Designing a minibinder for a four helix bundle protein from Gemmatimonadota

Target sequence: MGLRCLPMSSGLRDLRVWQEAVALAADVVRAVRPSIRRETKVVSDAIMTTALSVASHIADGFARPSAAEQRESYLAAKRALLRLESEMAVARQAELFPAGSFGDITARGGQVSRLLTGYLVYLDRQITERDGAGPSPTPSTPPNVTTRDSARVPA

Starting binder sequence: MTLEEFVEAAAPLPPMHGFALGITFQEENPGISLEEVRDAIRDYNPDVYDVLDGFIKYEEAEQ

Backbone model:
């Protein structure tokens, strides 16, 4: 897409990783809500909050203007996803919810994680290409680029 | 969707959208490897190819 972007009807709503993170959070709410009671409330609230934060970090990253800033937000989303897995593991060991409650959620979390990883790969390439496409070498630039501090000027 | 339909859909897409479509396609078609998905898009959207290739290599390094 580059800077010649197609007209975007919603932008964020077209972002697949966001769509999947929203679906993940919805799955979590659906799995947890029927079993909210005194004994489960602390863990239920933590799990739902963390699931929401995955989608929130992705939305924040989408709004950021640079690849580096987007990368930081997507890393935060990955950390939230790992935290969600940890909280669900606690719930499973404590038997707070019916057996199998989180089965489909685990699969979707894996999909969100894979999409986040790919987006981080893409953003790392964008950052590397900007650094690699720094100041353009002048016609007098010697063949030994390391002697010039390895910087490159964008064309 | 078939692999050919994936290629047609992903060819005009931005790299992140094409990558995401490739992941979704592969998950819905587990008999097709992600390497095959990557290779199929190569001539039609090299940026999507590059992201898929980097992702595959990242996953291999994690194992």
């Amino acid at each position: 897409m580059g800077l010649r972007c197609l007209p975007m009807s919603s932008g964020l709503r077209d972002l697949r990783v966001w769509q999947e993170a929203v679906a993940l959070a919805a799955d979590v709410v659906r799995a947890v809500r029927p079993s909210i009671r005194r004994e489960t409330k602390v863990v239920s609230d933590a799990i739902m909050t963390t699931a929401l934060s995955v989608a929130s970090h992705i939305a924040d990253g989408f709004a950021r203007p640079s690849a580096a800033e987007q990368r930081e937000s997507y890393l935060a989303a990955k950390r939230a996803l790992l935290r969600l897995e940890s909280e669900m593991a606690v719930a499973r060991q404590a038997e707070l919810f019916p057996a199998g409650s989180f089965g489909d959620i685990t699969a979707r979390g894996g999909q969100v994680s894979r999409l986040l990883t790919g987006y981080l790969v893409y953003l790392d390439r964008q950052i590397t290409e900007r650094d690699g496409a720094g100041p353009s070498p002048t016609p007098s630039t010697p063949p030994n680029v390391t002697t010039r501090d390895s910087a490159r000027v964008p064309a | 969707m078939t692999l050919e339909e994936f290629v047609e859909a992903a060819a005009p897409l931005p790299p992140m959208h094409g990558f995401a479509l490739g992941i979704t396609f592969q998950e819905e078609n587990p008999g097709i490897s992600l390497e095959e998905v990557r290779d199929a898009i190569r001539d039609y959207n090299p940026d999507v190819y590059d992201v898929l290739d980097g992702f595959i290599k990242y996953e291999e390094a994690e194992q």

All structures and binding outcomes here are computed predictions, and none has been checked by experiment.

1. The starting design is the first reference. Its Thr24, in helix 2, hydrogen bonds to the target's Arg16. How would you rate Thr24Ser for predicted binding: helpful, harmful or neutral? Neutral. The binder settles a little differently, but serine makes the same hydrogen bond, which suggests that the hydroxyl does the work and threonine's methyl group is dispensable. The reference stays.

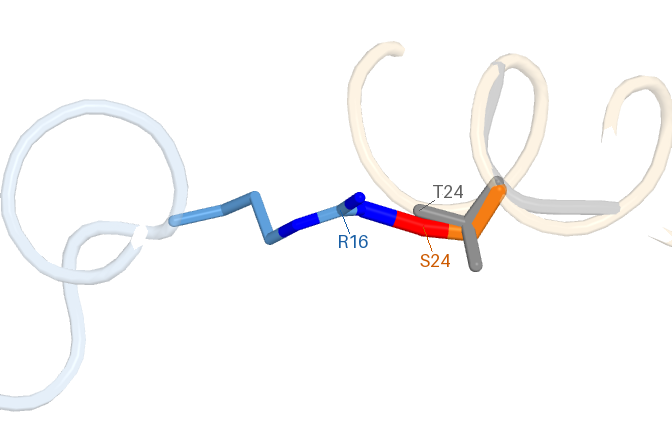
Thr24Ser beside the target's Arg16, with the old binder laid onto the new pose, the old side chain gray, the new one orange and the target's residues blue. Throughout, dashed lines are the polar contacts of just the one model drawn; some don't hold up in repeat predictions, and the text doesn't count them.

2. The binder's Asp50, in helix 4, rests against the target's Arg125. Can you tell how predicted binding shifts, if at all, with Asp50Met? It hardly shifts. In an altered pose, methionine touches the target's Tyr122 as well as Arg125. The added packing may simply offset the loss of a negative charge near the arginine, and the edit is not kept.

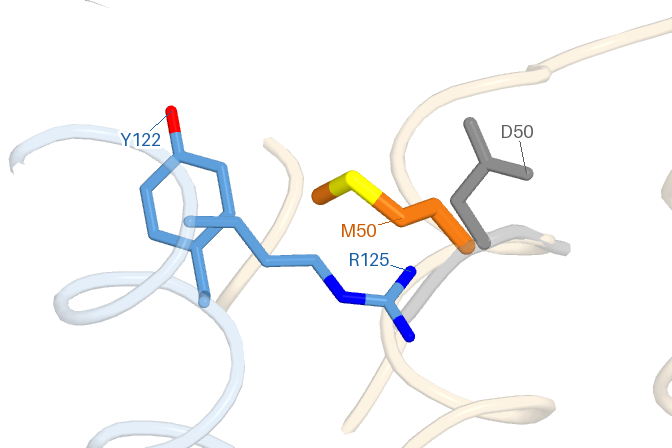
Asp50Met with the target's Tyr122 and Arg125.

3. Phe19, in the binder's helix 2, lies against the target's Leu115, Gly118 and Tyr119. Is Phe19Asp predicted to help or hurt? It hurts, and the binder can no longer be placed with confidence. Glycine has no side chain, so it leaves room for a ring to settle between its larger neighbors. A short, charged aspartate probably neither fills that space nor tolerates its nonpolar surroundings.

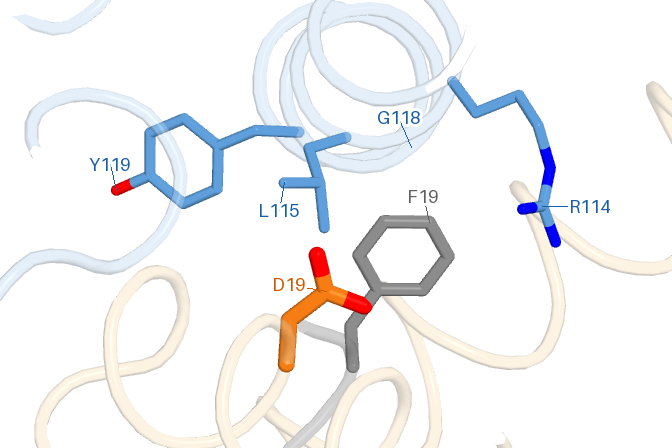
Phe19Asp with the target's Arg114, Leu115, Gly118 and Tyr119.

4. The binder's Thr24 hydrogen bonds to the target's Arg16, while Gly54, in helix 4, only grazes the target's Val121. What is your call on Thr24Asp/Gly54Tyr: keep, cut or indifferent? Cut; predicted binding is far worse, and no reliable pose emerges. A tyrosine could crowd a spot where glycine lets the helices approach closely, but the aspartate arrives with it, so neither edit can be singled out.

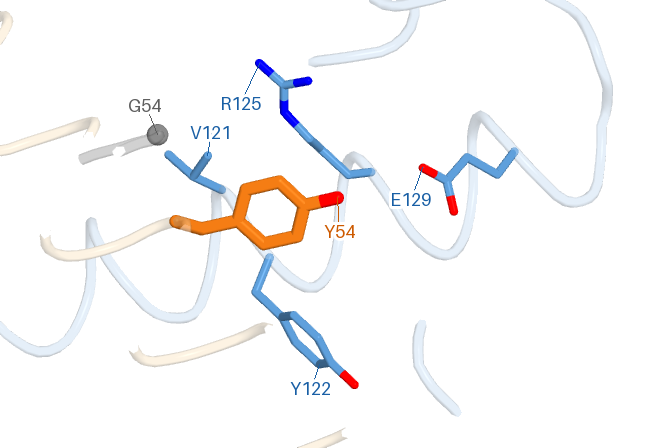
Gly54Tyr with the target's Val121, Tyr122, Arg125 and Glu129.

5. The binder's Pro15, at the start of helix 2, sits against the target's Tyr122. Farther along, Glu27 packs against and hydrogen bonds to the target's Gln111 and forms a salt bridge with Arg114. Does the Pro15Leu/Glu27Thr variant hold the target more tightly in the model? Seemingly not; its predicted grip loosens, and its placement becomes uncertain. Threonine lacks glutamate's charge and reach, and leucine lacks proline's rigid ring, so either loss could be responsible.

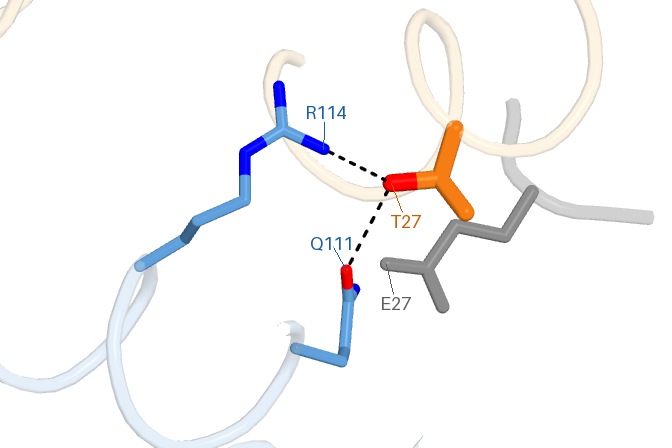
Glu27Thr with the target's Gln111 and Arg114.

6. Gln26, in the binder's helix 2, has no lasting contact with the target, and Tyr58, in helix 4, leans on the target's Thr117. How does Gln26Leu/Tyr58Gln rate for predicted binding: helpful, harmful or neutral? Neutral. Leu26 also stays clear of the target, and Gln58 still meets Thr117. The pose moves, and the binder's Glu59 loses its salt bridge to the target's Arg114. Neither that bridge nor the ring at position 58 appears essential here, but the reference is unchanged.

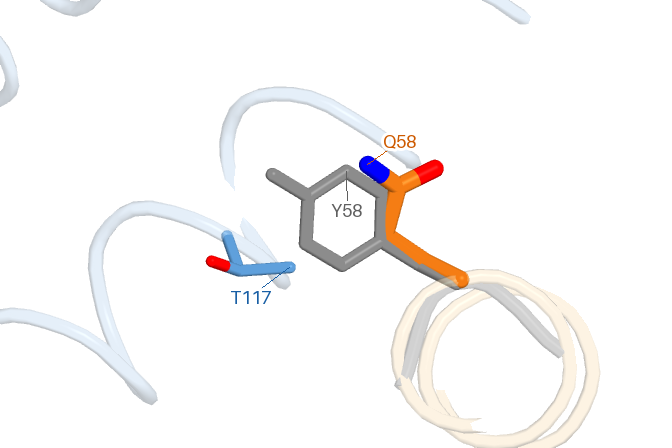
Tyr58Gln beside the target's Thr117, with the old binder laid onto the new pose.

7. The binder's Pro15 touches the target's Tyr122. Which way does predicted binding shift, if at all, with Pro15Ile? It shifts downward, leaving no dependable pose. Both branched, nonpolar replacements tried here have now appeared in poorer designs, this one on its own. Proline probably offers more than a nonpolar surface, since its ring can stack on tyrosine and fix the backbone where the helix begins.

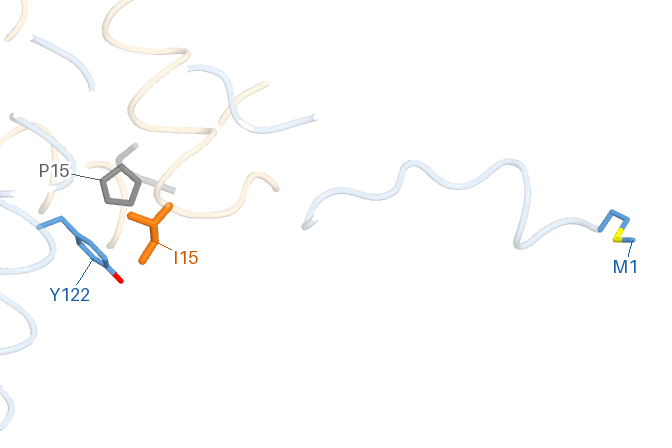
Pro15Ile with the target's Met1 and Tyr122.

8. In the binder's helix 4, Phe55 packs against the target's Arg114 and Thr117, while Lys57 makes no steady contact. Is Phe55Leu/Lys57Glu expected to help or hurt? It helps greatly, and this design becomes the reference. Leu55 keeps the old contacts and adds the target's Gly118, and Glu57 forms a salt bridge with Arg125. As the binder repositions, its Pro14 reaches the target's Ser10, and its His17 hydrogen bonds to the backbone of Ser10 and Gly11. The binder's Met16 leaves Tyr122, and Glu27 gives up its bridge to Arg114. A smaller side chain may seat the helix better, and an acid should suit Arg125 better than lysine does, but the credit belongs to the pair.

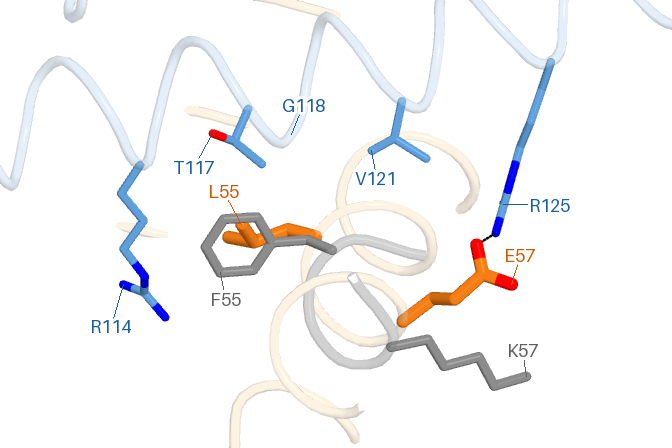
Phe55Leu/Lys57Glu with the target's Arg114, Thr117, Gly118, Val121 and Arg125.

9. Besides its hydrogen bonds to the target's backbone, His17 in the binder's helix 2 packs against the target's Ser10, Asp14, Leu15 and Phe62. Would you keep His17Phe, cut it or be indifferent? Cut; predicted binding worsens. Phenylalanine touches the same residues and lies against Gly11 too, but its ring has no nitrogen for hydrogen bonding. The likely cost is leaving the target's polar backbone groups without their partner.

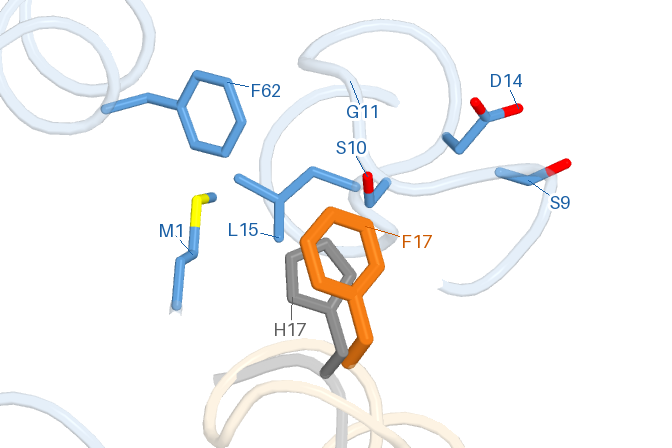
His17Phe with the target's Ser10, Gly11, Asp14, Leu15 and Phe62.

10. The binder's Asp47, in helix 4, touches the target's Tyr122 and hydrogen bonds to it. Is the Asp47Pro variant predicted to hold on more tightly? Seemingly not; its modelled grip loosens sharply. Proline makes no stable contact with the target. Its side chain cannot replace the hydrogen bond, and it may also distort the helix.

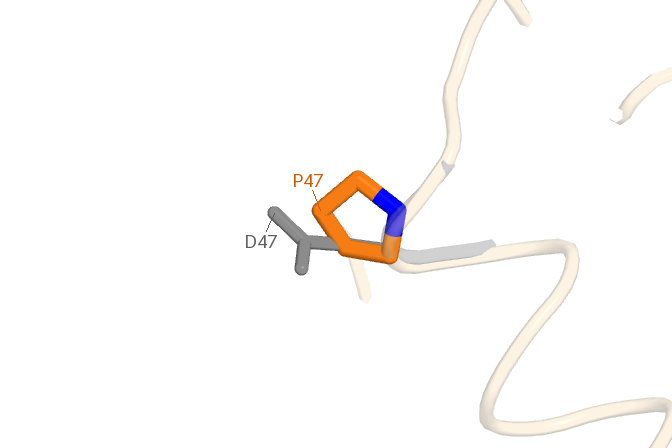
Asp47Pro, with the old binder laid onto the new pose.

11. In the reference, the binder's His17 bonds to the backbone of the target's Ser10 and Gly11 while packing among Ser10, Asp14, Leu15 and Phe62. How would you rate His17Gln for predicted binding: helpful, harmful or neutral? Very harmful. Glutamine finds no lasting contact, and the pose changes. The binder's Pro14 leaves Ser10, Glu27 loses a salt bridge to Arg16, and Asp47 loses its bond to Tyr122. New contacts from the binder's Met16, Gln26 and Tyr58 to the target's Tyr122, Arg114 and Lys78, respectively, do not compensate. Taken with the phenylalanine result, this suggests that the site needs both a flat ring and hydrogen bonding, which histidine combines.

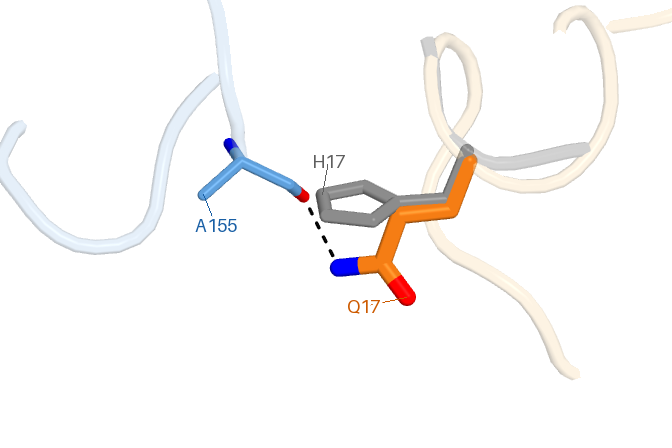
His17Gln near the target's Ala155, with the old binder laid onto the new pose.

12. In the loop before the binder's helix 2, Leu13 brushes the target's Ser9 and Pro14 rests on Ser10. How does predicted binding shift, if at all, with Leu13His/Pro14Asp? It shifts downward. His13 reaches the target's Pro7, but Asp14 of the binder only skims Ser10. The binder's His17 loses its bond to the Ser10 backbone, and its Asp47 and Asp50 lose their hydrogen bond and packing, respectively, with Tyr122. The original loop may help position these residues, though the effects of the two edits cannot be separated.

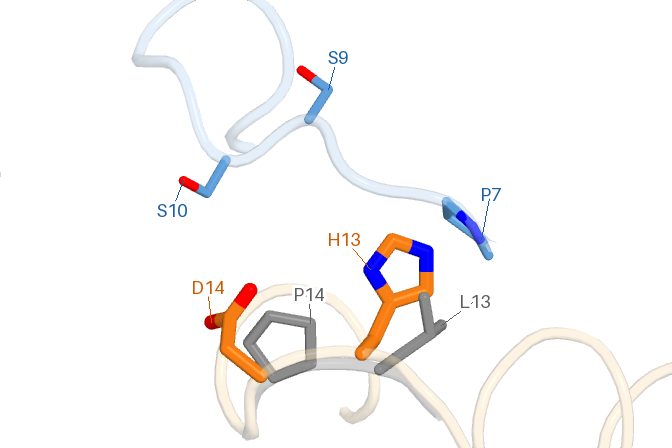
Leu13His/Pro14Asp with the target's Pro7, Ser9 and Ser10.

13. The binder's Ala20, in helix 2, touches the target's Arg16. Is Ala20Glu predicted to help or hurt? It helps, and the edit joins the reference. Glutamate packs against the target's Leu15 and Arg16 and hydrogen bonds to the backbone of Arg16 and Val17, while the binder's Met16 gains contact with Val17. Backbone NH groups near the start of a helix often lack partners, and glutamate probably has the reach and charge to satisfy them.

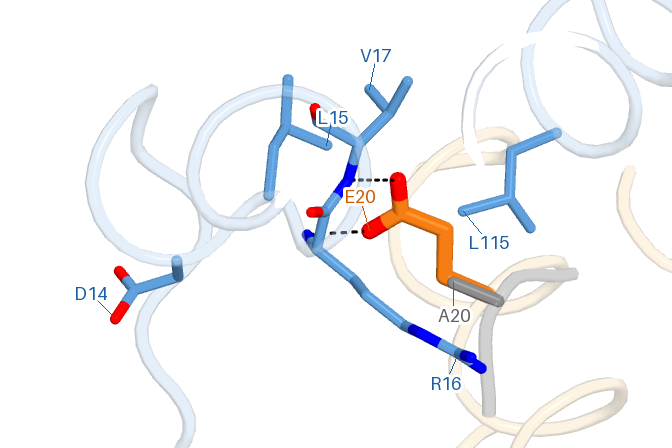
Ala20Glu with the target's Asp14, Leu15, Arg16, Val17 and Leu115.

14. Met16, in the binder's helix 2, now lies among the target's Leu15, Val17, Tyr74 and Tyr119. What is your call on Met16Phe: keep, cut or indifferent? Keep; predicted binding improves, making this the reference. The ring packs against the target's Tyr119, Tyr122 and Leu123. The binder's Phe19 and Glu20 also come to touch Tyr119, with Glu20 hydrogen bonding to it. This apparently outweighs the contacts that the binder's His17, Asp50 and Val51 lose with the target's Phe62, Arg125 and Tyr119, respectively. A broad, rigid ring likely suits this tyrosine-lined patch better than flexible methionine.

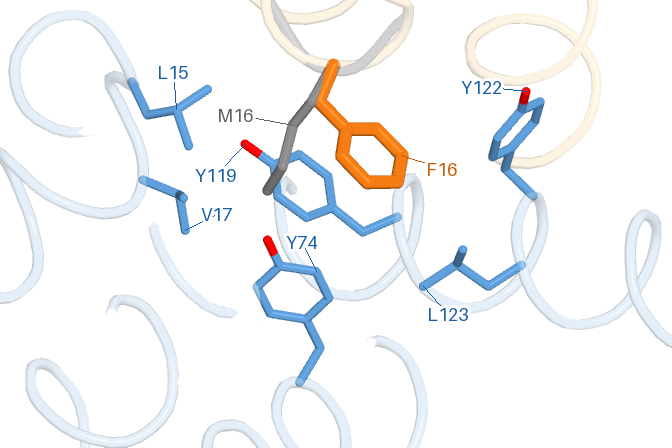
Met16Phe with the target's Leu15, Val17, Tyr74, Tyr119, Tyr122 and Leu123.

15. The binder's Phe16 nestles against the target's Tyr119, Tyr122 and Leu123. Does the Phe16Leu variant hold on more tightly in the model? Seemingly not; its predicted grip loosens. Leucine touches the target's Leu15 and Tyr119 but misses Tyr122 and Leu123, and a restored hydrogen bond from the binder's Asp50 backbone to Arg125 does not make up the difference. With methionine and leucine both trailing phenylalanine, size or aromatic character seems to matter here.

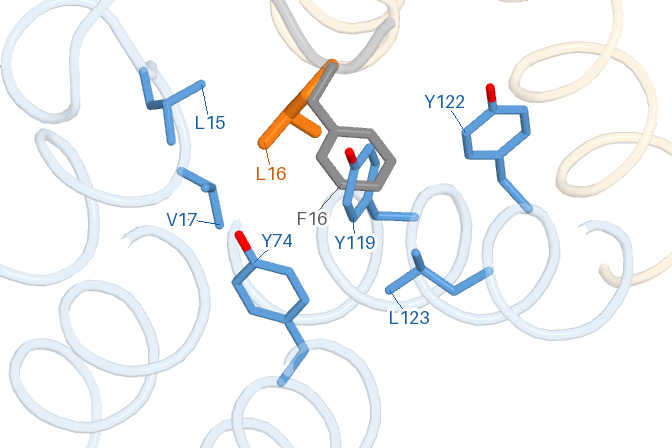
Phe16Leu with the target's Leu15, Val17, Tyr74, Tyr119, Tyr122 and Leu123.

16. The binder's Asp53, in helix 4, forms a salt bridge with the target's Arg125. How does Asp53Thr rate for predicted binding: helpful, harmful or neutral? Neutral, so the reference stands. Threonine only grazes Arg125, but the binder's Glu57 may satisfy that charge well enough. The binder's Phe19 loses touch with Tyr119, and its Phe16 trades the target's Tyr122 and Leu123 for Leu15, Val17 and Tyr74, suggesting that the ring has more than one acceptable seat.

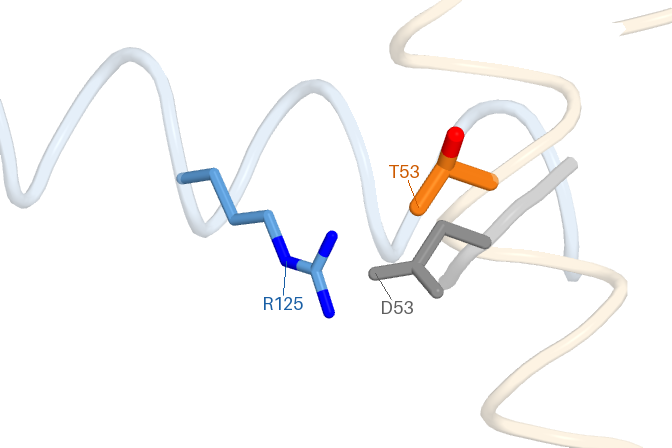
Asp53Thr with the target's Arg125.

The best design comes from trial 14 and carries Met16Phe/Ala20Glu/Phe55Leu/Lys57Glu. Its interface is modelled with confidence, and it is predicted to bind far better than the start.

Final binder sequence: MTLEEFVEAAAPLPPFHGFELGITFQEENPGISLEEVRDAIRDYNPDVYDVLDGLIEYEEAEQ

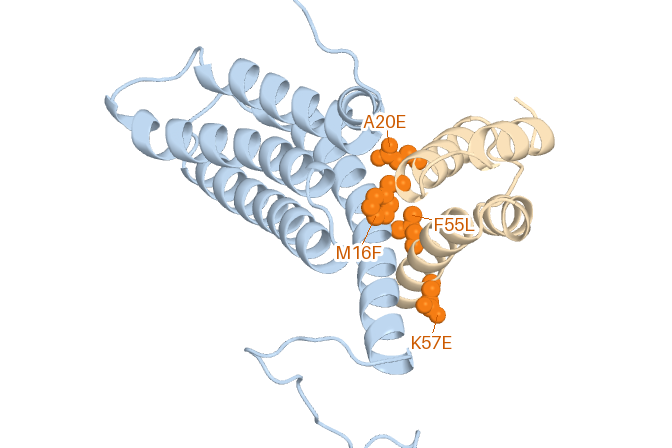
The final complex, with the target pale blue, the binder pale orange and the side chains that differ from the start as orange spheres.

The predictions favor a binder that covers the target's helix from Leu115 to Leu123 with nonpolar side chains: proline at binder position 15 against Tyr122, and aromatic rings at 16 and 19 around Tyr119. Beside this patch, they favor polar groups that meet the target's backbone, with histidine at 17 for Gly11 and glutamate at 20 for Arg16 and Val17. On the binder's helix 4, they favor aspartate at 47 to bond with Tyr122, and the combination of leucine at 55 near Gly118 with glutamate at 57 facing Arg125.

Binder positions 24, 26, 50, 53 and 58 tolerate some substitutions without a predicted gain. The changes to avoid are branched replacements for Pro15, a smaller side chain at 16, aspartate at 19, proline at 47, and anything at 17 that gives up either the ring or its hydrogen bonding. Thr24Asp/Gly54Tyr and Leu13His/Pro14Asp are also disfavored, though only as pairs.